User: A loop in my target, a DUF2087 domain-containing protein from an unclassified Butyrivibrio, carries a tyrosine that my 68-residue minibinder gathers around. What does such a residue offer?

The target is MYSLHPEIFNTKILDIIQEESDESALQKKRDNQYRQKVLDAFFEYGRLKSIPTQKKKERIILEEIAKAFEMGRIYPEREVNLIIADFHDDFCTLRRDLIGERIMARDASGYWLIPPVQK

The starting binder is SLSKREIAIAILKRMKAESIKQLIETRQKRKEIPESGGDLNIAMAYLQQANAIRRKLKIIDELIKKLQ

A model of the two together, with the target as the first chain:
Amino acid sequence: MYSLHPEIFNTKILDIIQEESDESALQKKRDNQYRQKVLDAFFEYGRLKSIPTQKKKERIILEEIAKAFEMGRIYPEREVNLIIADFHDDFCTLRRDLIGERIMARDASGYWLIPPVQK
Amino acid sequence: SLSKREIAIAILKRMKAESIKQLIETRQKRKEIPESGGDLNIAMAYLQQANAIRRKLKIIDELIKKLQ
Repeated sequence: MYSLHPEIFNTKILDIIQEESDESALQKKRDNQYRQKVLDAFFEYGRLKSIPTQKKKERIILEEIAKAFEMGRIYPEREVNLIIADFHDDFCTLRRDLIGERIMARDASGYWLIPPVQK
Repeated sequence: SLSKREIAIAILKRMKAESIKQLIETRQKRKEIPESGGDLNIAMAYLQQANAIRRKLKIIDELIKKLQ
């Protein structure tokens, strides 16, 4: 169990948070613009034209595909394949890459989304 | 007055807009299929329908490009 100490340097803390928030917001905007540029380049009518060869671009594509899955649900492999097939015919590669990028996990019971980092 | 070429492009753009609407509806219908229903044949049919609409859209895009 941890505790917060909100009374310490409240004015200075708010100034620091505001400055970091401004730079963080600008960087987040650049990341979102790059992400959208990748999605526009690789998707056509909601389907992937080709699997990117660059890891950074492929991760963006995989994260977009992952949105089709529900958090907290376990999927059999055939259902995972069907969901991914809506995006691209090579669902085997994409399924394996979802596991390899640790966006999804699997065991004998099936496949599931890995929850985002807590906090 | 509009040329035959301009009329053809206008018709193709209308067909494109309608086909995009159909694609969105088809993908939405697939999402509404309950997972517990286990009706993979219906889900597969919607996937095949969506891909047919995507093929139509690609042809429309190529035709518009050639006419421009």

Reply: Target Tyr45 offers a ring for packing and a hydroxyl for hydrogen bonding. Both binder helices meet it, and also reach a target helix bearing Leu82 and Asp86. Every structure and outcome here comes from computational prediction, not from an assay.

User: How does the binder fare with p.Asn51Trp + p.Arg54Gln in helix 2?

Reply: This candidate is a poorer predicted binder, with no reliable placement on the target. In the parent sequence, Asn51 hydrogen-bonds to target Arg47, while Arg54 bonds to the target's Tyr45 backbone and forms a salt bridge with its Asp86. Glutamine cannot supply that charge and tryptophan adds bulk, so either could be responsible.

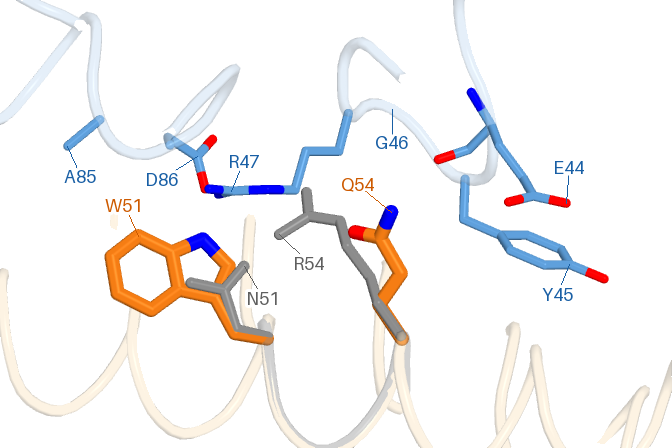
Mutations p.Asn51Trp + p.Arg54Gln are overlaid on the parent pose near Tyr45, Arg47 and Asp86, with old side chains gray, new ones orange and target residues blue. Each close-up shows one of several predicted models, with close polar atoms joined by dashes; the text follows the consensus of the predictions, so the two can differ.

User: What about p.Arg30His in helix 1?

Reply: It is predicted to bind far better and becomes the parent sequence. Arg30 only grazes target Leu82 and Ile83, whereas histidine hydrogen-bonds to the Leu82 backbone and packs against Leu82 and Asp86. The compact ring seems to seat the helix better: binder Arg27 now engages target Gly46, and the binder's Pro34 backbone bonds to target Arg73.

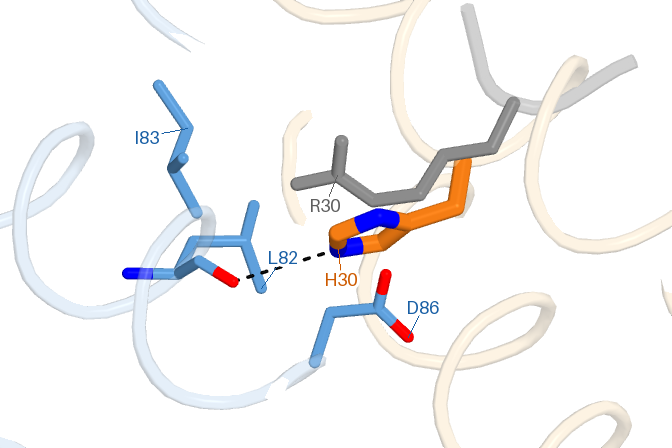
Mutation p.Arg30His is shown beside target Leu82, Ile83 and Asp86.

User: And p.Pro34Leu + p.Arg54Lys, one in each helix?

Reply: Expect a much weaker binder, lacking a dependable pose. Lysine keeps the charge but may be unable to span the target's Tyr45 backbone and Asp86 as arginine's branched tip does. Replacing Pro34, with its bond to target Arg73, could also contribute.

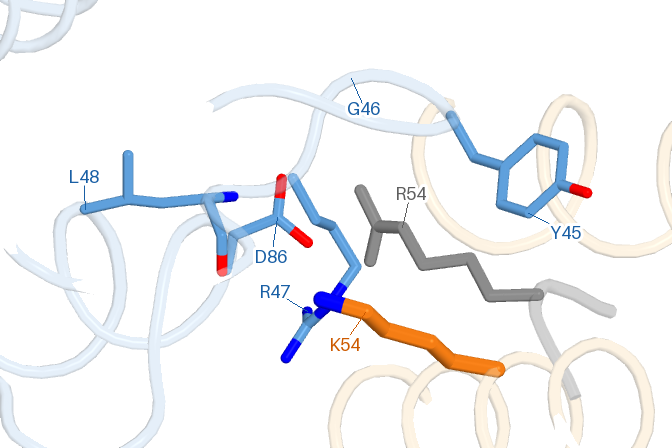
Mutation p.Arg54Lys is shown with target Tyr45, Arg47 and Asp86.

User: What does p.Ala10Leu + p.Glu35Asn do to helix 1?

Reply: The pair is expected to enhance affinity and is carried forward. Glu35 lies near the like charge of target Glu70. Neutral asparagine removes that repulsion, packs on the target's Glu70 and Tyr75, and hydrogen-bonds to Tyr75 and the Ala68 backbone. Position 10 makes no lasting target contact either way, so Asn35 is the likelier cause, though it is not isolated here.

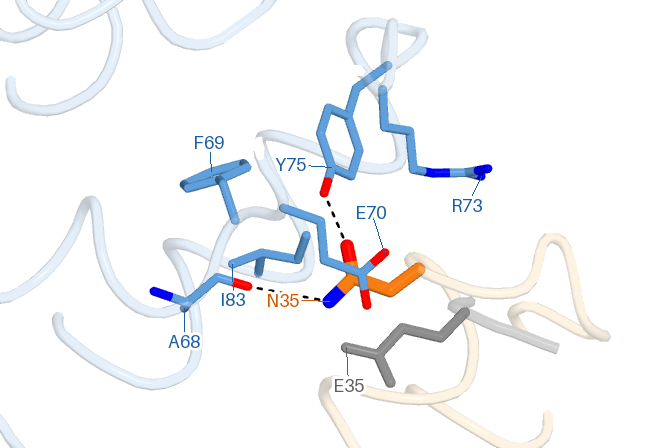
Mutation p.Glu35Asn is shown among target Ala68, Glu70, Arg73 and Tyr75.

User: Suppose that helix takes p.Ile20Asn + p.Pro34Ser.

Reply: Predicted binding is about unchanged, and the parent sequence stays. Asn20 rests on target Tyr45 as isoleucine does. Ser34 gives up proline's contacts with target Arg73 and Glu79, but keeps Ile83 and adds Leu82. Both positions appear to tolerate some polarity.

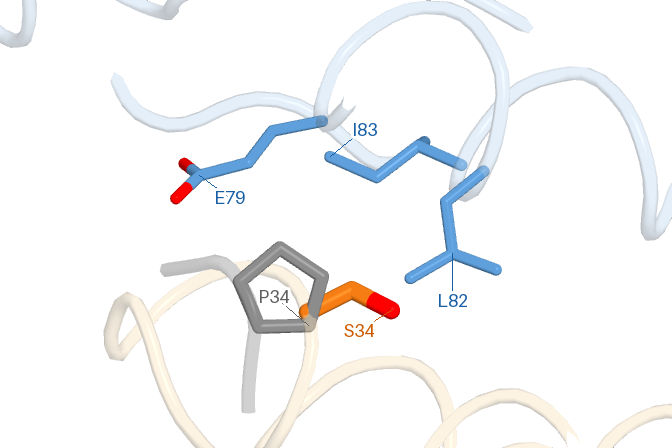
Mutation p.Pro34Ser is shown beside target Glu79, Leu82 and Ile83.

User: What if p.His30Arg + p.Asn35Glu restores those starting residues?

Reply: That is predicted to destabilize the complex greatly. Arg30 keeps the bond to the target's Leu82 backbone but loses the packing on Asp86, and binder Arg27 leaves target Gly46. Glu35 gains a salt bridge with target Arg73, which apparently cannot offset these losses and that of asparagine's bonds to target Ala68 and Tyr75.

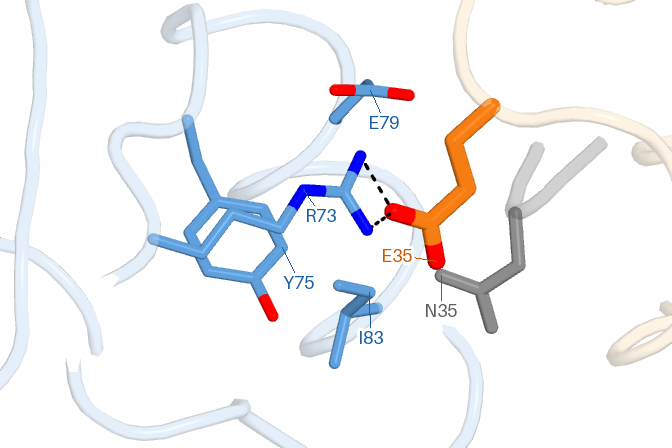
Mutation p.Asn35Glu is shown near target Arg73, Tyr75 and Glu79, with the parent binder overlaid on the new pose.

User: How about p.Leu23Phe in helix 1 + p.Leu47Ser in helix 2?

Reply: The candidate is a far poorer predicted binder, and its position on the target is uncertain. Leu23 normally lies against target Tyr45, and Leu47 covers target Ala85 and Asp86. Phenylalanine may crowd the first spot, or serine leave the second underfilled.

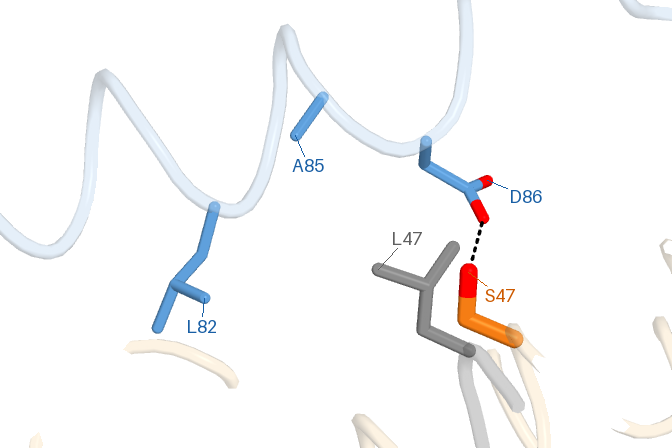
Mutation p.Leu47Ser is shown with target Leu82, Ala85 and Asp86.

User: And p.Asn35Ser alone?

Reply: It is predicted to bind worse. Serine hydrogen-bonds to target Arg73 but loses Ala68, Glu70 and Tyr75. Being neutral and polar is evidently not enough: the site seems to need the reach of asparagine's amide, which both donates and accepts hydrogen bonds.

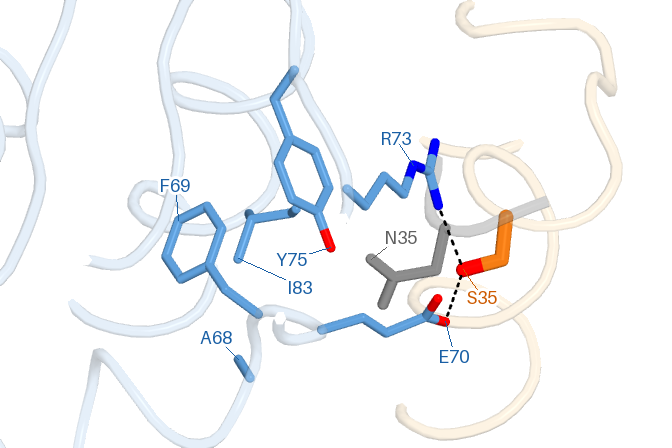
Mutation p.Asn35Ser is shown among target Ala68, Glu70, Arg73 and Tyr75.

User: Where does p.Ile7Arg + p.Pro34Ile, both in helix 1, lead?

Reply: To a design expected to be a stronger binder, which becomes the parent sequence. Ile34 retains proline's backbone bond to target Arg73 and its packing on Glu79 and Ile83, and also reaches Leu82, although binder Ala43 slips off that leucine. Broader nonpolar coverage plausibly helps. Position 7 has no consistent target contact, but an indirect contribution remains possible.

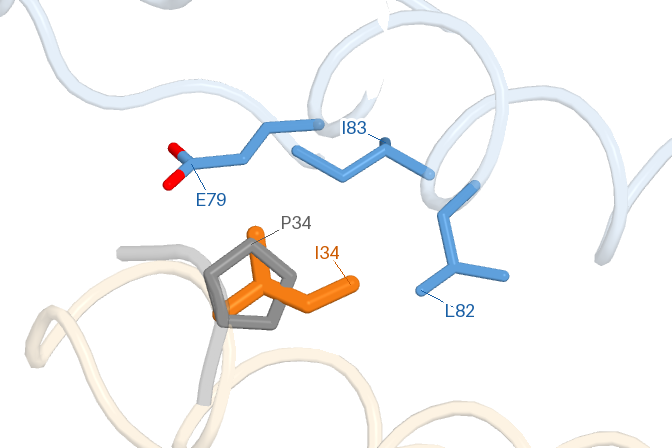
Mutation p.Pro34Ile is shown against target Glu79, Leu82 and Ile83.

User: What happens in helix 2 with p.Ala43Leu + p.Leu57Glu?

Reply: These mutations are expected to reduce affinity sharply, and no trustworthy pose emerges. Ala43 just brushes target Leu82, where leucine may not fit. Leu57 packs on target Tyr45, so glutamate would put a charge where a nonpolar side chain meets the ring.

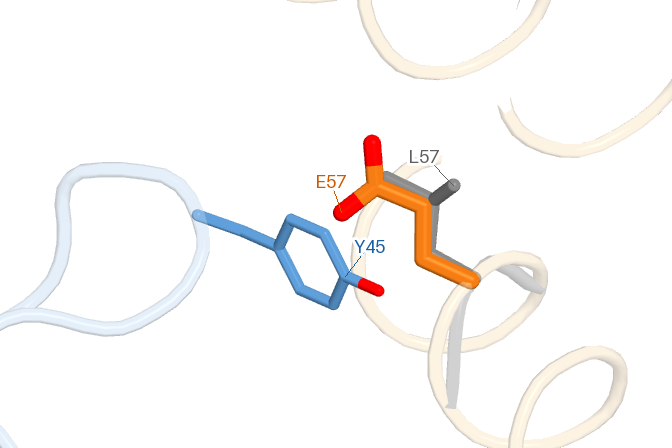
Mutation p.Leu57Glu is overlaid on the parent pose beside target Tyr45.

User: Staying in that helix, what of p.Met44Trp + p.Leu47Lys?

Reply: Together they are predicted to bind much worse. Tryptophan, like methionine, hardly meets target Leu82. Lys47 keeps leucine's contact with target Ala85 but loses Asp86, and binder Arg27, His30 and Arg54 each lose part of their hold on that target helix.

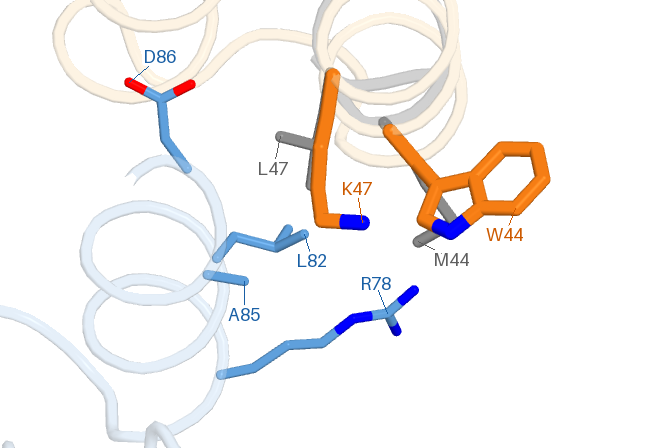
Mutations p.Met44Trp + p.Leu47Lys are shown near target Arg78, Leu82, Ala85 and Asp86.

User: And p.Asn35Tyr + p.Leu57Glu?

Reply: This is expected to be a far weaker binder, with no credible docking. Tyrosine may be too large to reproduce asparagine's bonds to target Ala68 and Tyr75. However, Glu57 again replaces the leucine on target Tyr45, so the tyrosine's share is unclear.

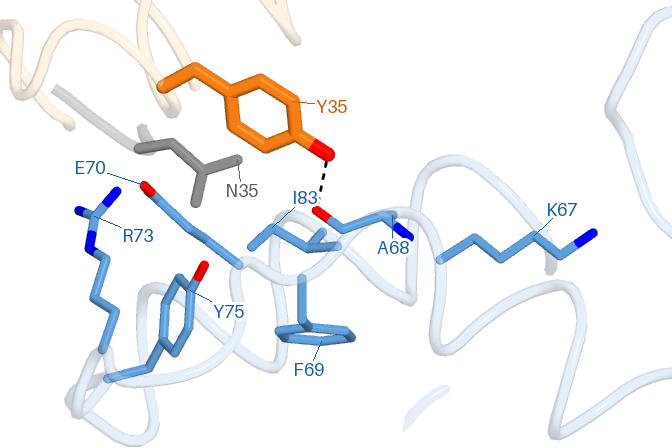
Mutation p.Asn35Tyr is shown among target Ala68, Glu70, Arg73 and Tyr75.

User: How do the larger rings of p.His30Trp + p.Ile34Trp fare?

Reply: They are predicted to destabilize the complex severely. Both pack on the target around Leu82, but position 30 loses its bond to the Leu82 backbone and position 34 its bond to Arg73. Binder Arg27 also leaves target Gly46, suggesting that the bulk displaces helix 1.

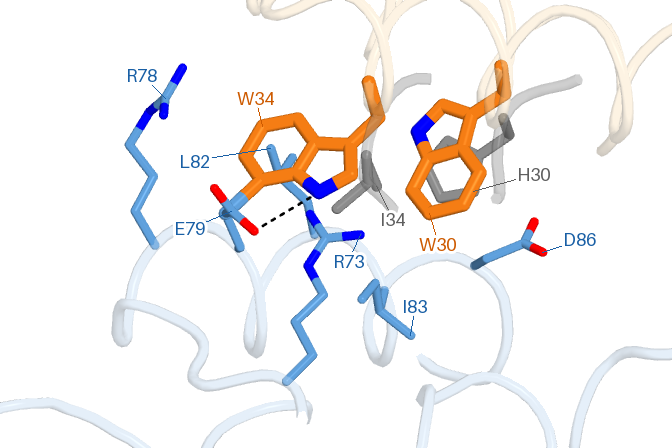
Mutations p.His30Trp + p.Ile34Trp are shown with target Arg73, Glu79, Leu82, Ile83 and Asp86.

User: What about p.Arg27Lys in helix 1, keeping the charge?

Reply: It is a poorer predicted binder. Lysine preserves the salt bridge with target Asp86 but loses arginine's packing on Gly46 and Asp86 and its bond to the Gly46 backbone. Arginine's broad, flat tip seems to tie the target's loop and helix together in a way charge alone cannot.

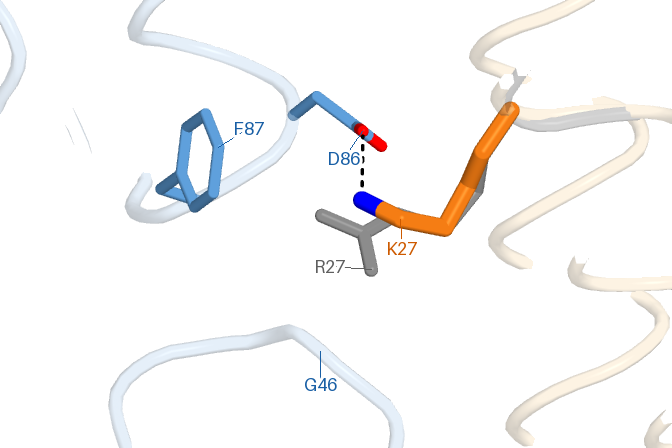
Mutation p.Arg27Lys is shown with target Gly46, Asp86 and Phe87.

User: What comes of p.Ile20Val + p.Leu57Glu?

Reply: A large drop in affinity is expected. The shorter Val20 falls away from target Tyr45, as does binder Lys16, though Arg54 and Lys58 now pack there. Glu57 still touches the ring, presumably a poor substitute for leucine. Every Glu57 candidate so far is predicted to bind far worse, but each carries another mutation.

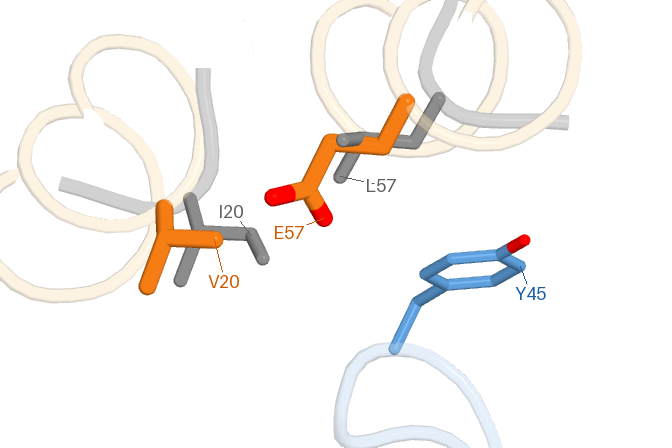
Mutations p.Ile20Val + p.Leu57Glu are shown around target Tyr45.

User: And p.Arg27Met + p.Arg54Lys?

Reply: This candidate is predicted to bind far worse, and its pose is unresolved. In the parent sequence, both arginines link target Asp86 to the backbone of the Tyr45 loop. Methionine cannot form a salt bridge and lysine has fewer hydrogen-bond donors, so both links probably suffer.

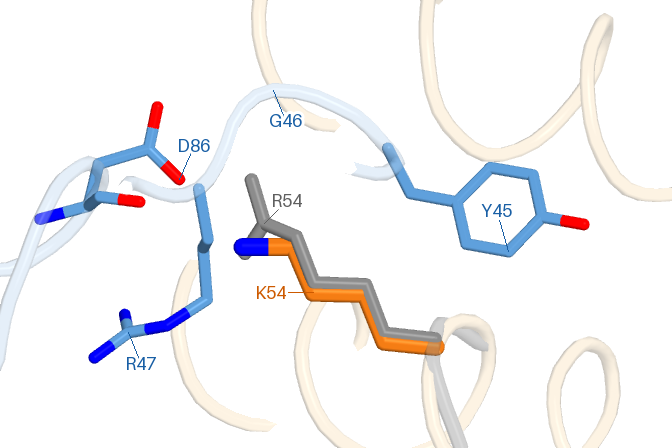
Mutation p.Arg54Lys is overlaid on the parent pose near target Tyr45, Gly46, Arg47 and Asp86.

User: What does p.Leu47Lys do by itself?

Reply: It is expected to be a much weaker binder, so the earlier loss does not require Trp44. Lysine touches target Ala85 but forms no salt bridge with Asp86, while binder Arg27 loses its packing on that aspartate and Arg54 its bond to the aspartate's backbone. Leucine may supply a nonpolar support for this arginine network.

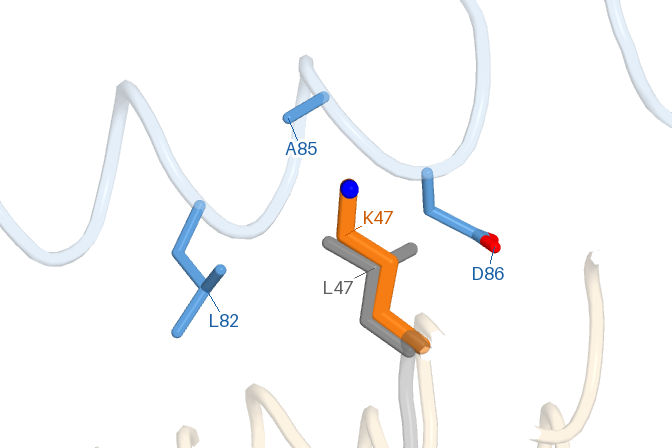
Mutation p.Leu47Lys is shown beside target Leu82, Ala85 and Asp86.

User: Which design comes out best overall?

Reply: The one carrying p.Ile7Arg + p.Ala10Leu + p.Arg30His + p.Pro34Ile + p.Glu35Asn. It is predicted to bind far better than the start, with a confidently modelled interface.

Its sequence is SLSKRERAILILKRMKAESIKQLIETRQKHKEIINSGGDLNIAMAYLQQANAIRRKLKIIDELIKKLQ

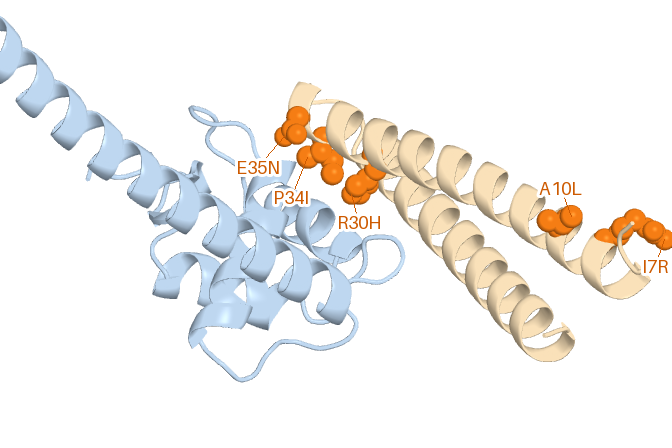
The whole final complex shows the target in pale blue, the binder in pale orange and side chains differing from the start as orange spheres.

User: So what does this target want from a binder?

Reply: The predictions favor arginines at binder positions 27 and 54, linking target Asp86 to the Tyr45 loop, with nonpolar Leu47 alongside. Around target Leu82 they favor moderate size: His30 for a backbone hydrogen bond and Ile34 for packing, although position 34 seems more forgiving. Asn35 suits the polar patch of target Ala68, Glu70 and Tyr75. Target Tyr45 stays enclosed by binder Lys16, Ile20, Leu23 and Leu57, with Asp61 hydrogen-bonding to it.

On single mutations, the predictions argue against lysine at 27 or 47, arginine at 30 and serine at 35. Paired mutations also suggest, less firmly, avoiding glutamate at 35 or 57, tryptophans at 30 and 34, and replacement of Arg54.